The target is a DUF5655 domain-containing protein from Spirochaetia.

Target sequence: MDIQTFFASFPESYKIYLVVNEVIDALGPSVVQITTSQIRYTASHHFAYLWIPGRYQKGRVAPLVLSIPLPYVDATVEWKEVVEVSPKVFMHHKELWTSSDLDHRLVHILRSSYAQ

Starting binder sequence: MSIISEVLERLDIDADNVDLESLEYFIQELREAREAGAPISEFKEISRQFARGFFPQASSEALDEILDAKEEAGDLGEVIDDEAEELRRRRAQ

In silico complex, binder last:
């Protein structure tokens, strides 16, 4: 699947994705993999995921969600949800209603995941 | 078809998005619950917790239906053991 197909019915999500992707490119080298449900970013490990809530949920939902795995629970960002998926992995979900939600605190956490 | 693959297919989610260590932990939690004689509701809670981490769009109804079907068929223990063996094989590669 390619980016155009992934965002075909979701132009608002695409606009936010462009900003997120630019920030992630600035972190350093990574591999992007686009699946039916998610965009996955990989460096030393899978460090970020993007997905579109509106593909699966009705009503007013965020255009995009950024999910960041960390080996700890972060308290500096106001997360939608933090899920312990194992003793070593805490998945942090952040709703992105606009590109301004990708603020300096969130970028810092994203850089931390990238560096793990 | 593995239970993980069946769940993901039902939810239209790519299994490649989940790292091997998290999958192994999920399966080990299910095995420990089985060995403890836990009720089906504990298996469902373990599965829902895992799904929220990697499949935030996942419907708990679909997960519950799959687990109920495996328990009713008497397959749940064997399915869990099959998943554990598959993950061991993947780690050896």
């Amino acid at each position: 699947m390619d980016i155009q197909t992934f965002f075909a019915s979701f132009p608002e999500s695409y606009k936010i994705y462009l900003v997120v992707n630019e920030v992630i490119d600035a972190l350093g080298p990574s591999v992007v993999q686009i699946t039916t449900s998610q965009i996955r970013y990989t460096a030393s490990h899978h460090f970020a995921y993007l997905w579109i809530p509106g593909r699966y949920q009705k009503g007013r939902v965020a255009p995009l969600v950024l999910s960041i795995p960390l080996p700890y629970v972060d308290a500096t960002v106001e997360w939608k949800e933090v899920v312990e998926v194992s003793p070593k992995v805490f998945m942090h979900h952040k709703e992105l209603w606009t590109s301004s939600d990708l603020d300096h605190r969130l970028v810092h956490i994203l850089r931390s995941s990238y560096a793990q | 078809m593995s239970i993980i693959s069946e769940v993901l297919e039902r939810l239209d989610i790519d299994a490649d998005n989940v790292d091997l260590e998290s999958l192994e932990y999920f399966i080990q939690e299910l095995r420990e619950a089985r060995e403890a004689g836990a009720p089906i509701s504990e298996f469902k809670e373990i599965s829902r917790q895992f799904a929220r981490g990697f499949f935030p769009q996942a419907s708990s109804e679909a997960l519950d239906e799959i687990l109920d079907a495996k328990e009713e068929a008497g397959d749940l223990g064997e399915v869990i053991d099959d998943e554990a063996e598959e993950l061991r094989r993947r780690r050896a590669q």

Every structure and binding outcome here is a prediction drawn from a modelled interface, not a measurement.

The first design makes L11F/N17S in the starting binder, and computed binding goes up. In helix 1, L11 has no stable contact with the target, whereas the larger, aromatic F11 rests against target Y56. In the following loop, S17 keeps the asparagine's hydrogen bond to target Q38 and its backbone hydrogen bond to target Y49, but gives up the packing on that tyrosine. Elsewhere, binder Q57 gains a hydrogen bond to the backbone of target S37, and binder F54 loses its backbone hydrogen bond to target Q38. The new aromatic contact is a plausible source of the gain, though the two changes are not separated. This design becomes the baseline.

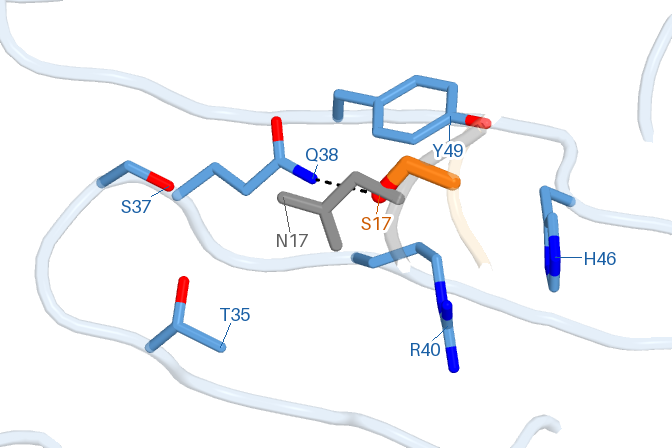
N17S beside target Q38, R40 and Y49, with the old side chain in gray, the new one in orange and target residues in blue. The close-ups each come from a single predicted structure, whose polar contacts are dashed; some don't hold up in repeat predictions, and the text doesn't count them.

D12I/Q57V comes out behind the baseline in the prediction. Isoleucine at binder loop position 12 keeps the packing on target T36 and the backbone hydrogen bond to target S37, and also reaches target Y56, but it cannot make the aspartate's hydrogen bond to T36. Binder V57 still touches target W51 and now meets the target's own Q57, while losing the glutamine's contacts with target S37 and Y56. Binder D16 also drops its backbone hydrogen bond to target H46. The new nonpolar contacts appear not to repay the lost polar ones.

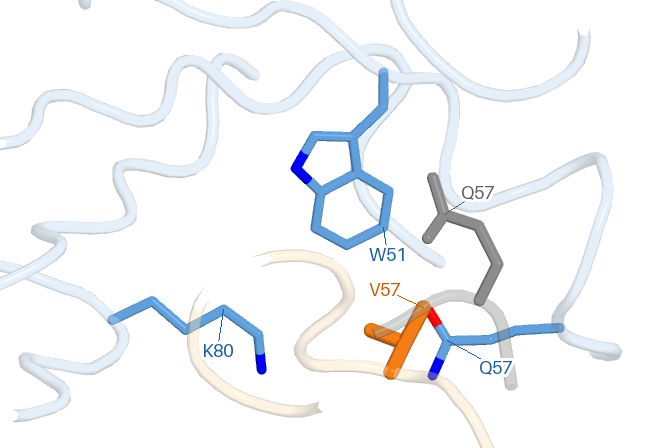
Q57V near target W51, Q57 and K80, with the old binder laid onto the new pose.

With R52E, predicted binding is far weaker. R52, in binder helix 3, lies against target E81, forms a salt bridge with it and makes a backbone hydrogen bond to target H93. The variant cannot be placed reliably on the target, so its contacts are unknown. Reversing the charge probably turns attraction to E81 into repulsion.

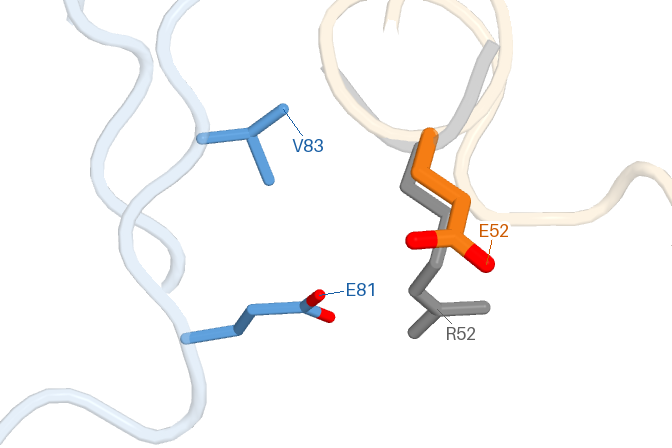
R52E with target E81 and V83.

S17E/G53L sends computed binding sharply down, and the model settles on no trustworthy complex. In the baseline, G53 of helix 3 only grazes target V83, V85, M91 and H93. That largely hydrophobic patch might seem to invite a leucine, but glycine may be what lets the helix lie so close to the target's strands. Glutamate at binder position 17 also brings length and charge to the spot where serine bonds to target Q38 and Y49. Either change could be responsible.

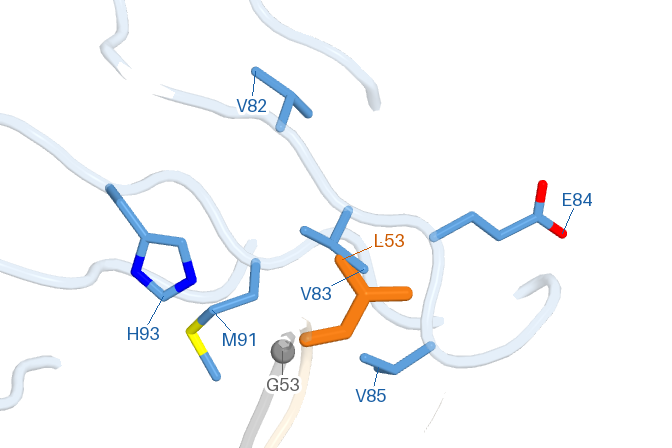
G53L among target V83, V85, M91 and H93, with the variant laid onto the baseline's pose.

Y25M, in binder helix 2, gives weaker predicted binding. The tyrosine covers target S86 and P87, where a strand runs into a loop, while methionine reaches only S86. Binder Q49 also loses its hydrogen bond to the backbone of target E84. Aromatic rings stack well on proline, and a flexible methionine seems a poor substitute for that flat surface.

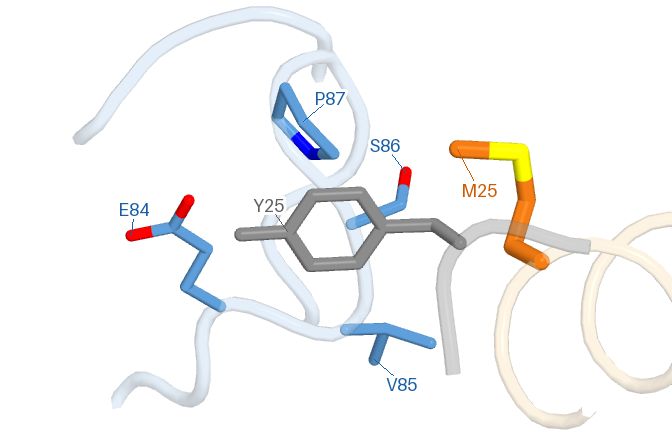
Y25M beside target E84, V85, S86 and P87.

The next design, F11L/E21D, falls behind in the prediction. Returning to leucine removes the contact with target Y56. In helix 2, aspartate keeps the charge of binder E21 but loses its salt bridge to target K88, presumably because it is one carbon shorter. Both losses may count. Binder Q57 also lets go of the backbone of target S37 while binder F54 regains its bond to target Q38, reversing the shift seen in the first design and suggesting that this shift follows position 11.

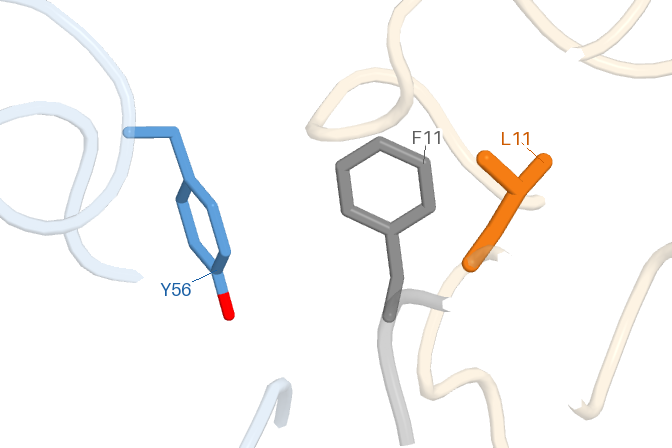
F11L with target Y56.

For F54N/Q57E, computed binding drops steeply, and no dependable bound arrangement emerges. Binder F54, in helix 3, normally sits on target V85 and M91, a greasy surface that a small polar asparagine would cover badly. Binder Q57 lies against target S37, W51 and Y56 and bonds to the S37 backbone. Glutamate has nearly the same shape, but adds a charge and lacks the amide's hydrogen bond donor. The cost cannot be divided between the two changes.

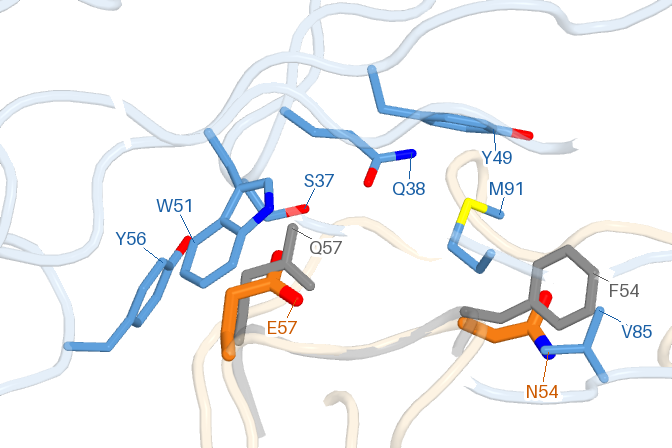
F54N and Q57E with target S37, W51, Y56, V85 and M91.

F11Y/G53S comes out far behind in the prediction. Both changes are chemically modest, yet the binder's position on the target becomes uncertain. Tyrosine adds a hydroxyl to the ring that meets target Y56, and serine puts a polar side chain where glycine skims target V83, V85, M91 and H93. A shortage of room at binder position 53 would fit both this design and the earlier one containing G53L, although each carries a second change.

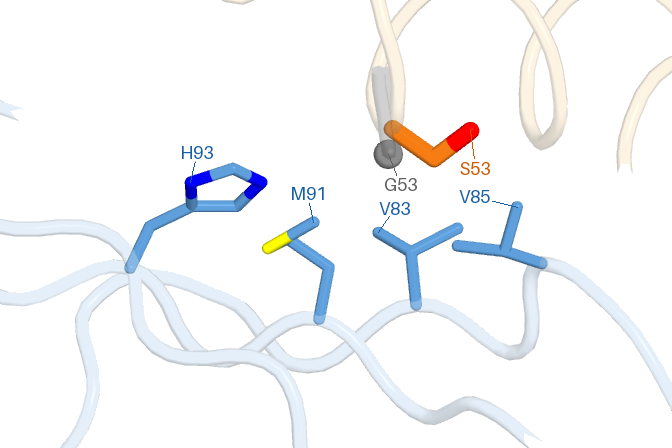
G53S facing target V83, V85, M91 and H93.

Predicted binding is weaker with D14K/V79R. In the baseline, binder loop residue D14 hydrogen bonds to target Q33 and forms a salt bridge with target R40. Lysine trades both for packing against target Q33 and T35, and brings a positive charge near the arginine. Binder position 79, in helix 5, has no lasting target contact as either residue. The lost polar pairing is the likelier cause, but an indirect effect of V79R remains possible.

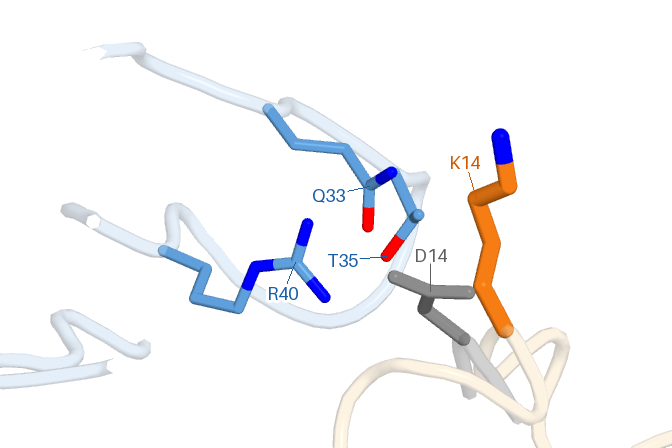
D14K with target Q33, T35 and R40.

A62V/D75T comes out ahead in the prediction. These positions lie in binder helices 4 and 5, and neither holds a contact with the target before or after. The only new interaction is elsewhere, a hydrogen bond from binder S17 to target R40. The changes may subtly adjust the binder's fold, but direct contacts do not explain the gain. Both join L11F/N17S in the baseline.

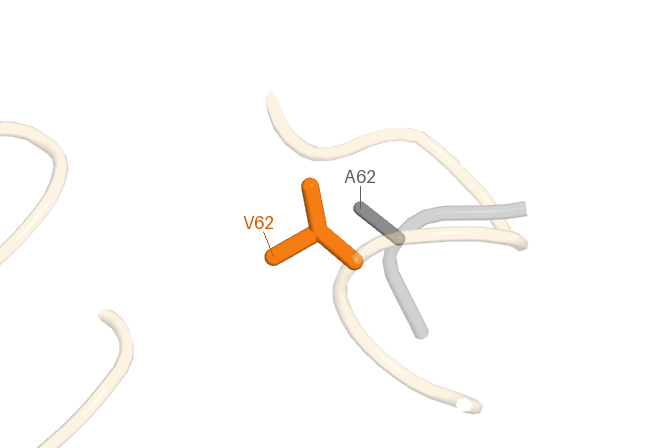
A62V, with no target residue close enough to be drawn.

Against this baseline, F11E/P56F takes computed binding a long way down. Glutamate loses both the packing of F11 on target Y56 and its backbone hydrogen bond to target S37. Next door, binder D12 loses backbone-mediated bonds to target T35 and T36, and binder Q57 exchanges its bond to the S37 backbone for another to the same residue. In the loop after helix 3, binder F56 keeps the proline's contacts with target W51 and H93 and adds target Y49 and S67. That wider footprint either fails to offset the losses around position 11 or carries a cost of its own.

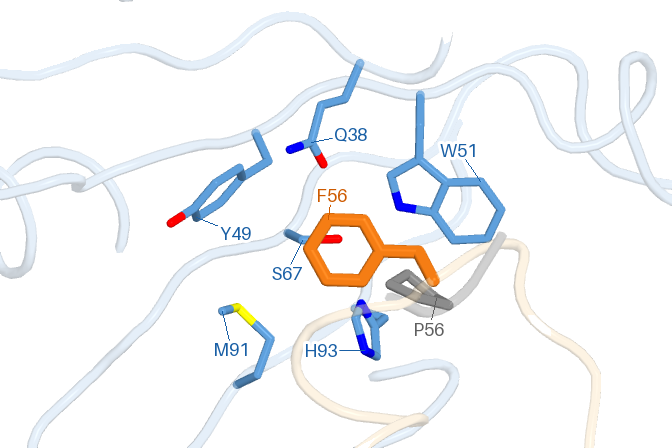
P56F among target Y49, W51, S67 and H93.

F11L/G53L makes predicted binding much weaker and leaves no reliable model of the complex. It removes the ring that lies on target Y56 and again puts bulk where binder G53 approaches target V83, V85, M91 and H93. The starting binder docks with L11, so crowding at position 53 is the stronger suspect, though it is not tested alone.

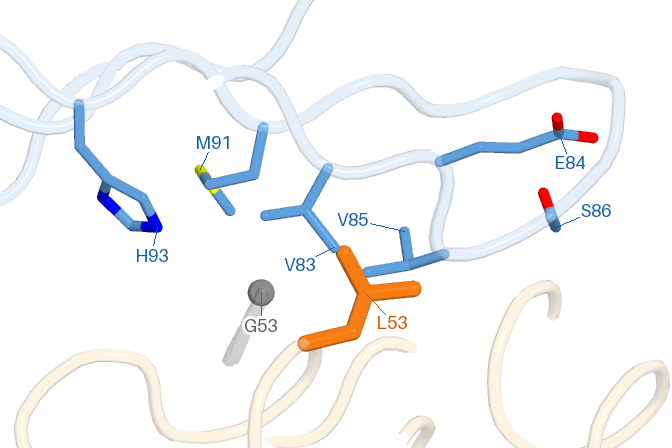
G53L near target V83, V85, M91 and H93, with the variant superimposed on the baseline's pose.

With P56Q alone, computed binding goes down. Glutamine preserves the proline's packing on target W51 and H93 and adds hydrogen bonds to target K80 and E81, so the contacts do not account for the result. Proline may hold this binder loop in a useful shape, which would also be consistent with the design containing P56F.

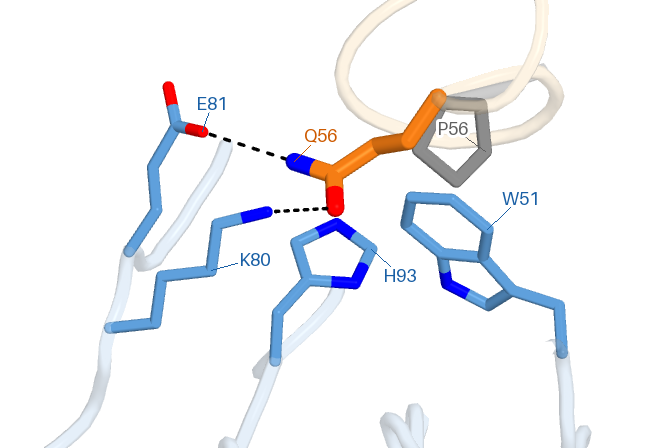
P56Q with target W51, K80, E81 and H93.

R52Y/Q57V lands far behind the baseline in the prediction, with no convincing placement on the target. Tyrosine cannot reproduce the salt bridge from binder R52 to target E81, even if it could cover target V83 as the arginine does. Valine has no side-chain group to replace the hydrogen bonds from binder Q57 to target Q38 and the backbone of target S37. Removing polar anchors at both positions probably explains the fall, in line with the earlier changes there.

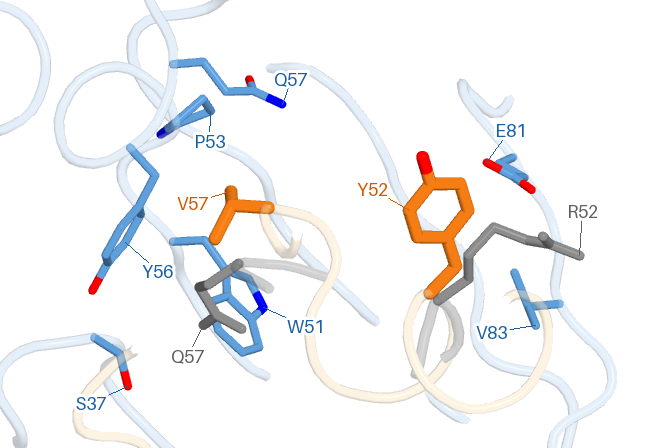
R52Y and Q57V with target S37, W51, Y56, E81 and V83.

Predicted binding is far weaker for S17Y. The binder's serine hydrogen bonds to target R40 and makes a backbone hydrogen bond to target Y49. Tyrosine loses both, instead bonding to target Q38 and lying against Q38 and Y49. Binder D16 gains a salt bridge with target R40, but binder D12 loses its backbone-mediated bonds to target T35 and T36. The large ring seems to displace the loop, with effects several residues away.

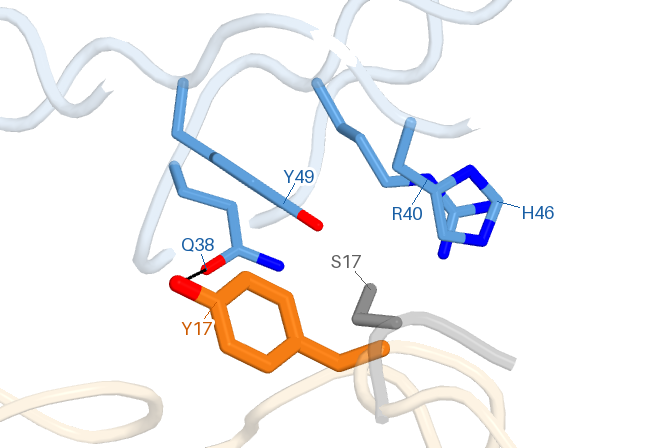
S17Y beside target Q38, R40, H46 and Y49.

With D14E, computed binding goes up. In the current baseline, binder D14 touches target Q33 and hydrogen bonds to it, whereas the longer glutamate only brushes target Q33, T35 and R40. Its own contacts therefore do not explain the gain, but nearby binder D16 acquires a salt bridge with R40. Glutamate may let the loop settle into that pairing while keeping the negative charge that D14K removes. Unlike in S17Y, the bridge comes without loss of the bonds made by binder D12. D14E is carried into the baseline.

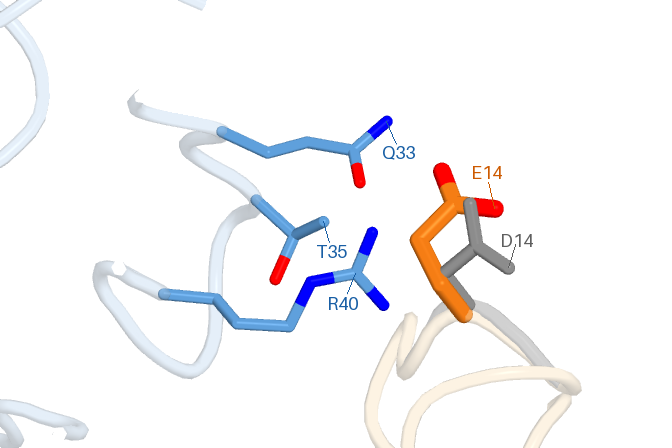
D14E with target Q33, T35 and R40.

D12E/I13V comes out far behind in the prediction, although both changes are conservative. Binder D12 lies on target T35 and ties into T35 and T36 through backbone and side-chain hydrogen bonds. Glutamate is left with a hydrogen bond and packing at T36 only. Binder I13 lightly touches target S37 and Q38, and valine grazes just S37. Further off, binder F11 leaves target Y56, and binder Q57 loses its hydrogen bonds to target S37 and Q38. Side-chain length in this stretch appears to matter for seating the neighboring contacts, though neither change can be singled out.

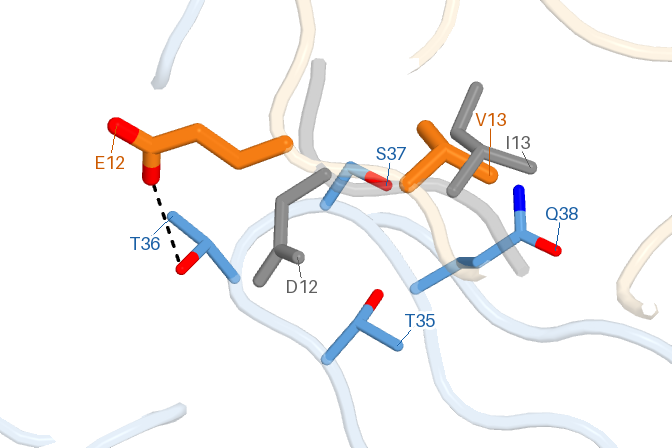
D12E and I13V along target T35, T36, S37 and Q38.

The best design overall is L11F/D14E/N17S/A62V/D75T. Its predicted binding is far stronger than that of the starting binder, and its interface is modelled with confidence.

Final binder sequence: MSIISEVLERFDIEADSVDLESLEYFIQELREAREAGAPISEFKEISRQFARGFFPQASSEVLDEILDAKEEAGTLGEVIDDEAEELRRRRAQ

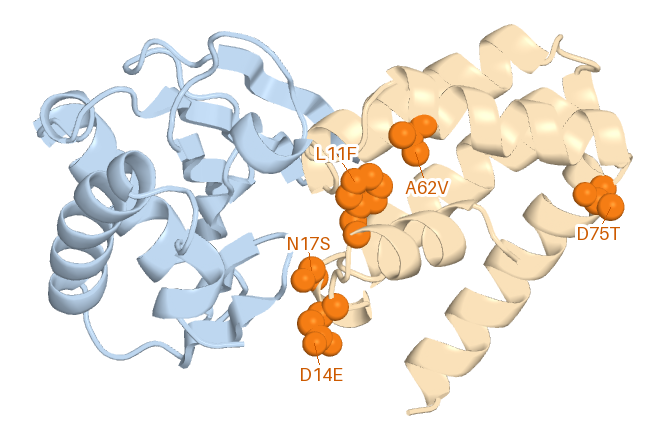
The whole final complex, with the target in pale blue, the binder in pale orange and the side chains that differ from the start as orange spheres.

The predictions favor a binder that meets the polar stretch from target T35 to R40 with a closely fitted, acidic loop. On the binder, that means F11 against target Y56, D12 bonded to target T35 and T36, an acid at position 14, preferably glutamate, D16 paired with target R40, and a small serine at 17 bonded to target R40 and Y49. Across the target's strands, they favor binder R52 for target E81, hydrophobic F54 for target V85 and M91, and probably glycine at 53, while binder Q49 bonds to the backbone of target E84. At the edges, binder Y25 covers target S86 and P87, binder S22 bonds to S86, and binder P56 rests on target W51 and H93. The neutral amide of binder Q57 links target S37 and Q38 while lying against target W51 and Y56.

The same predictions argue against reversing the charge at binder position 52 or putting a large ring at 17, and against giving up the ring at 25 or the proline at 56. With less certainty, because the changes come in pairs, they also disfavor a side chain at 53, a positive charge at 14, and replacements for binder F11, D12, F54 or Q57. Extra contacts alone do not ensure stronger computed binding, and keeping the loops' shape and hydrogen bonds appears to matter more.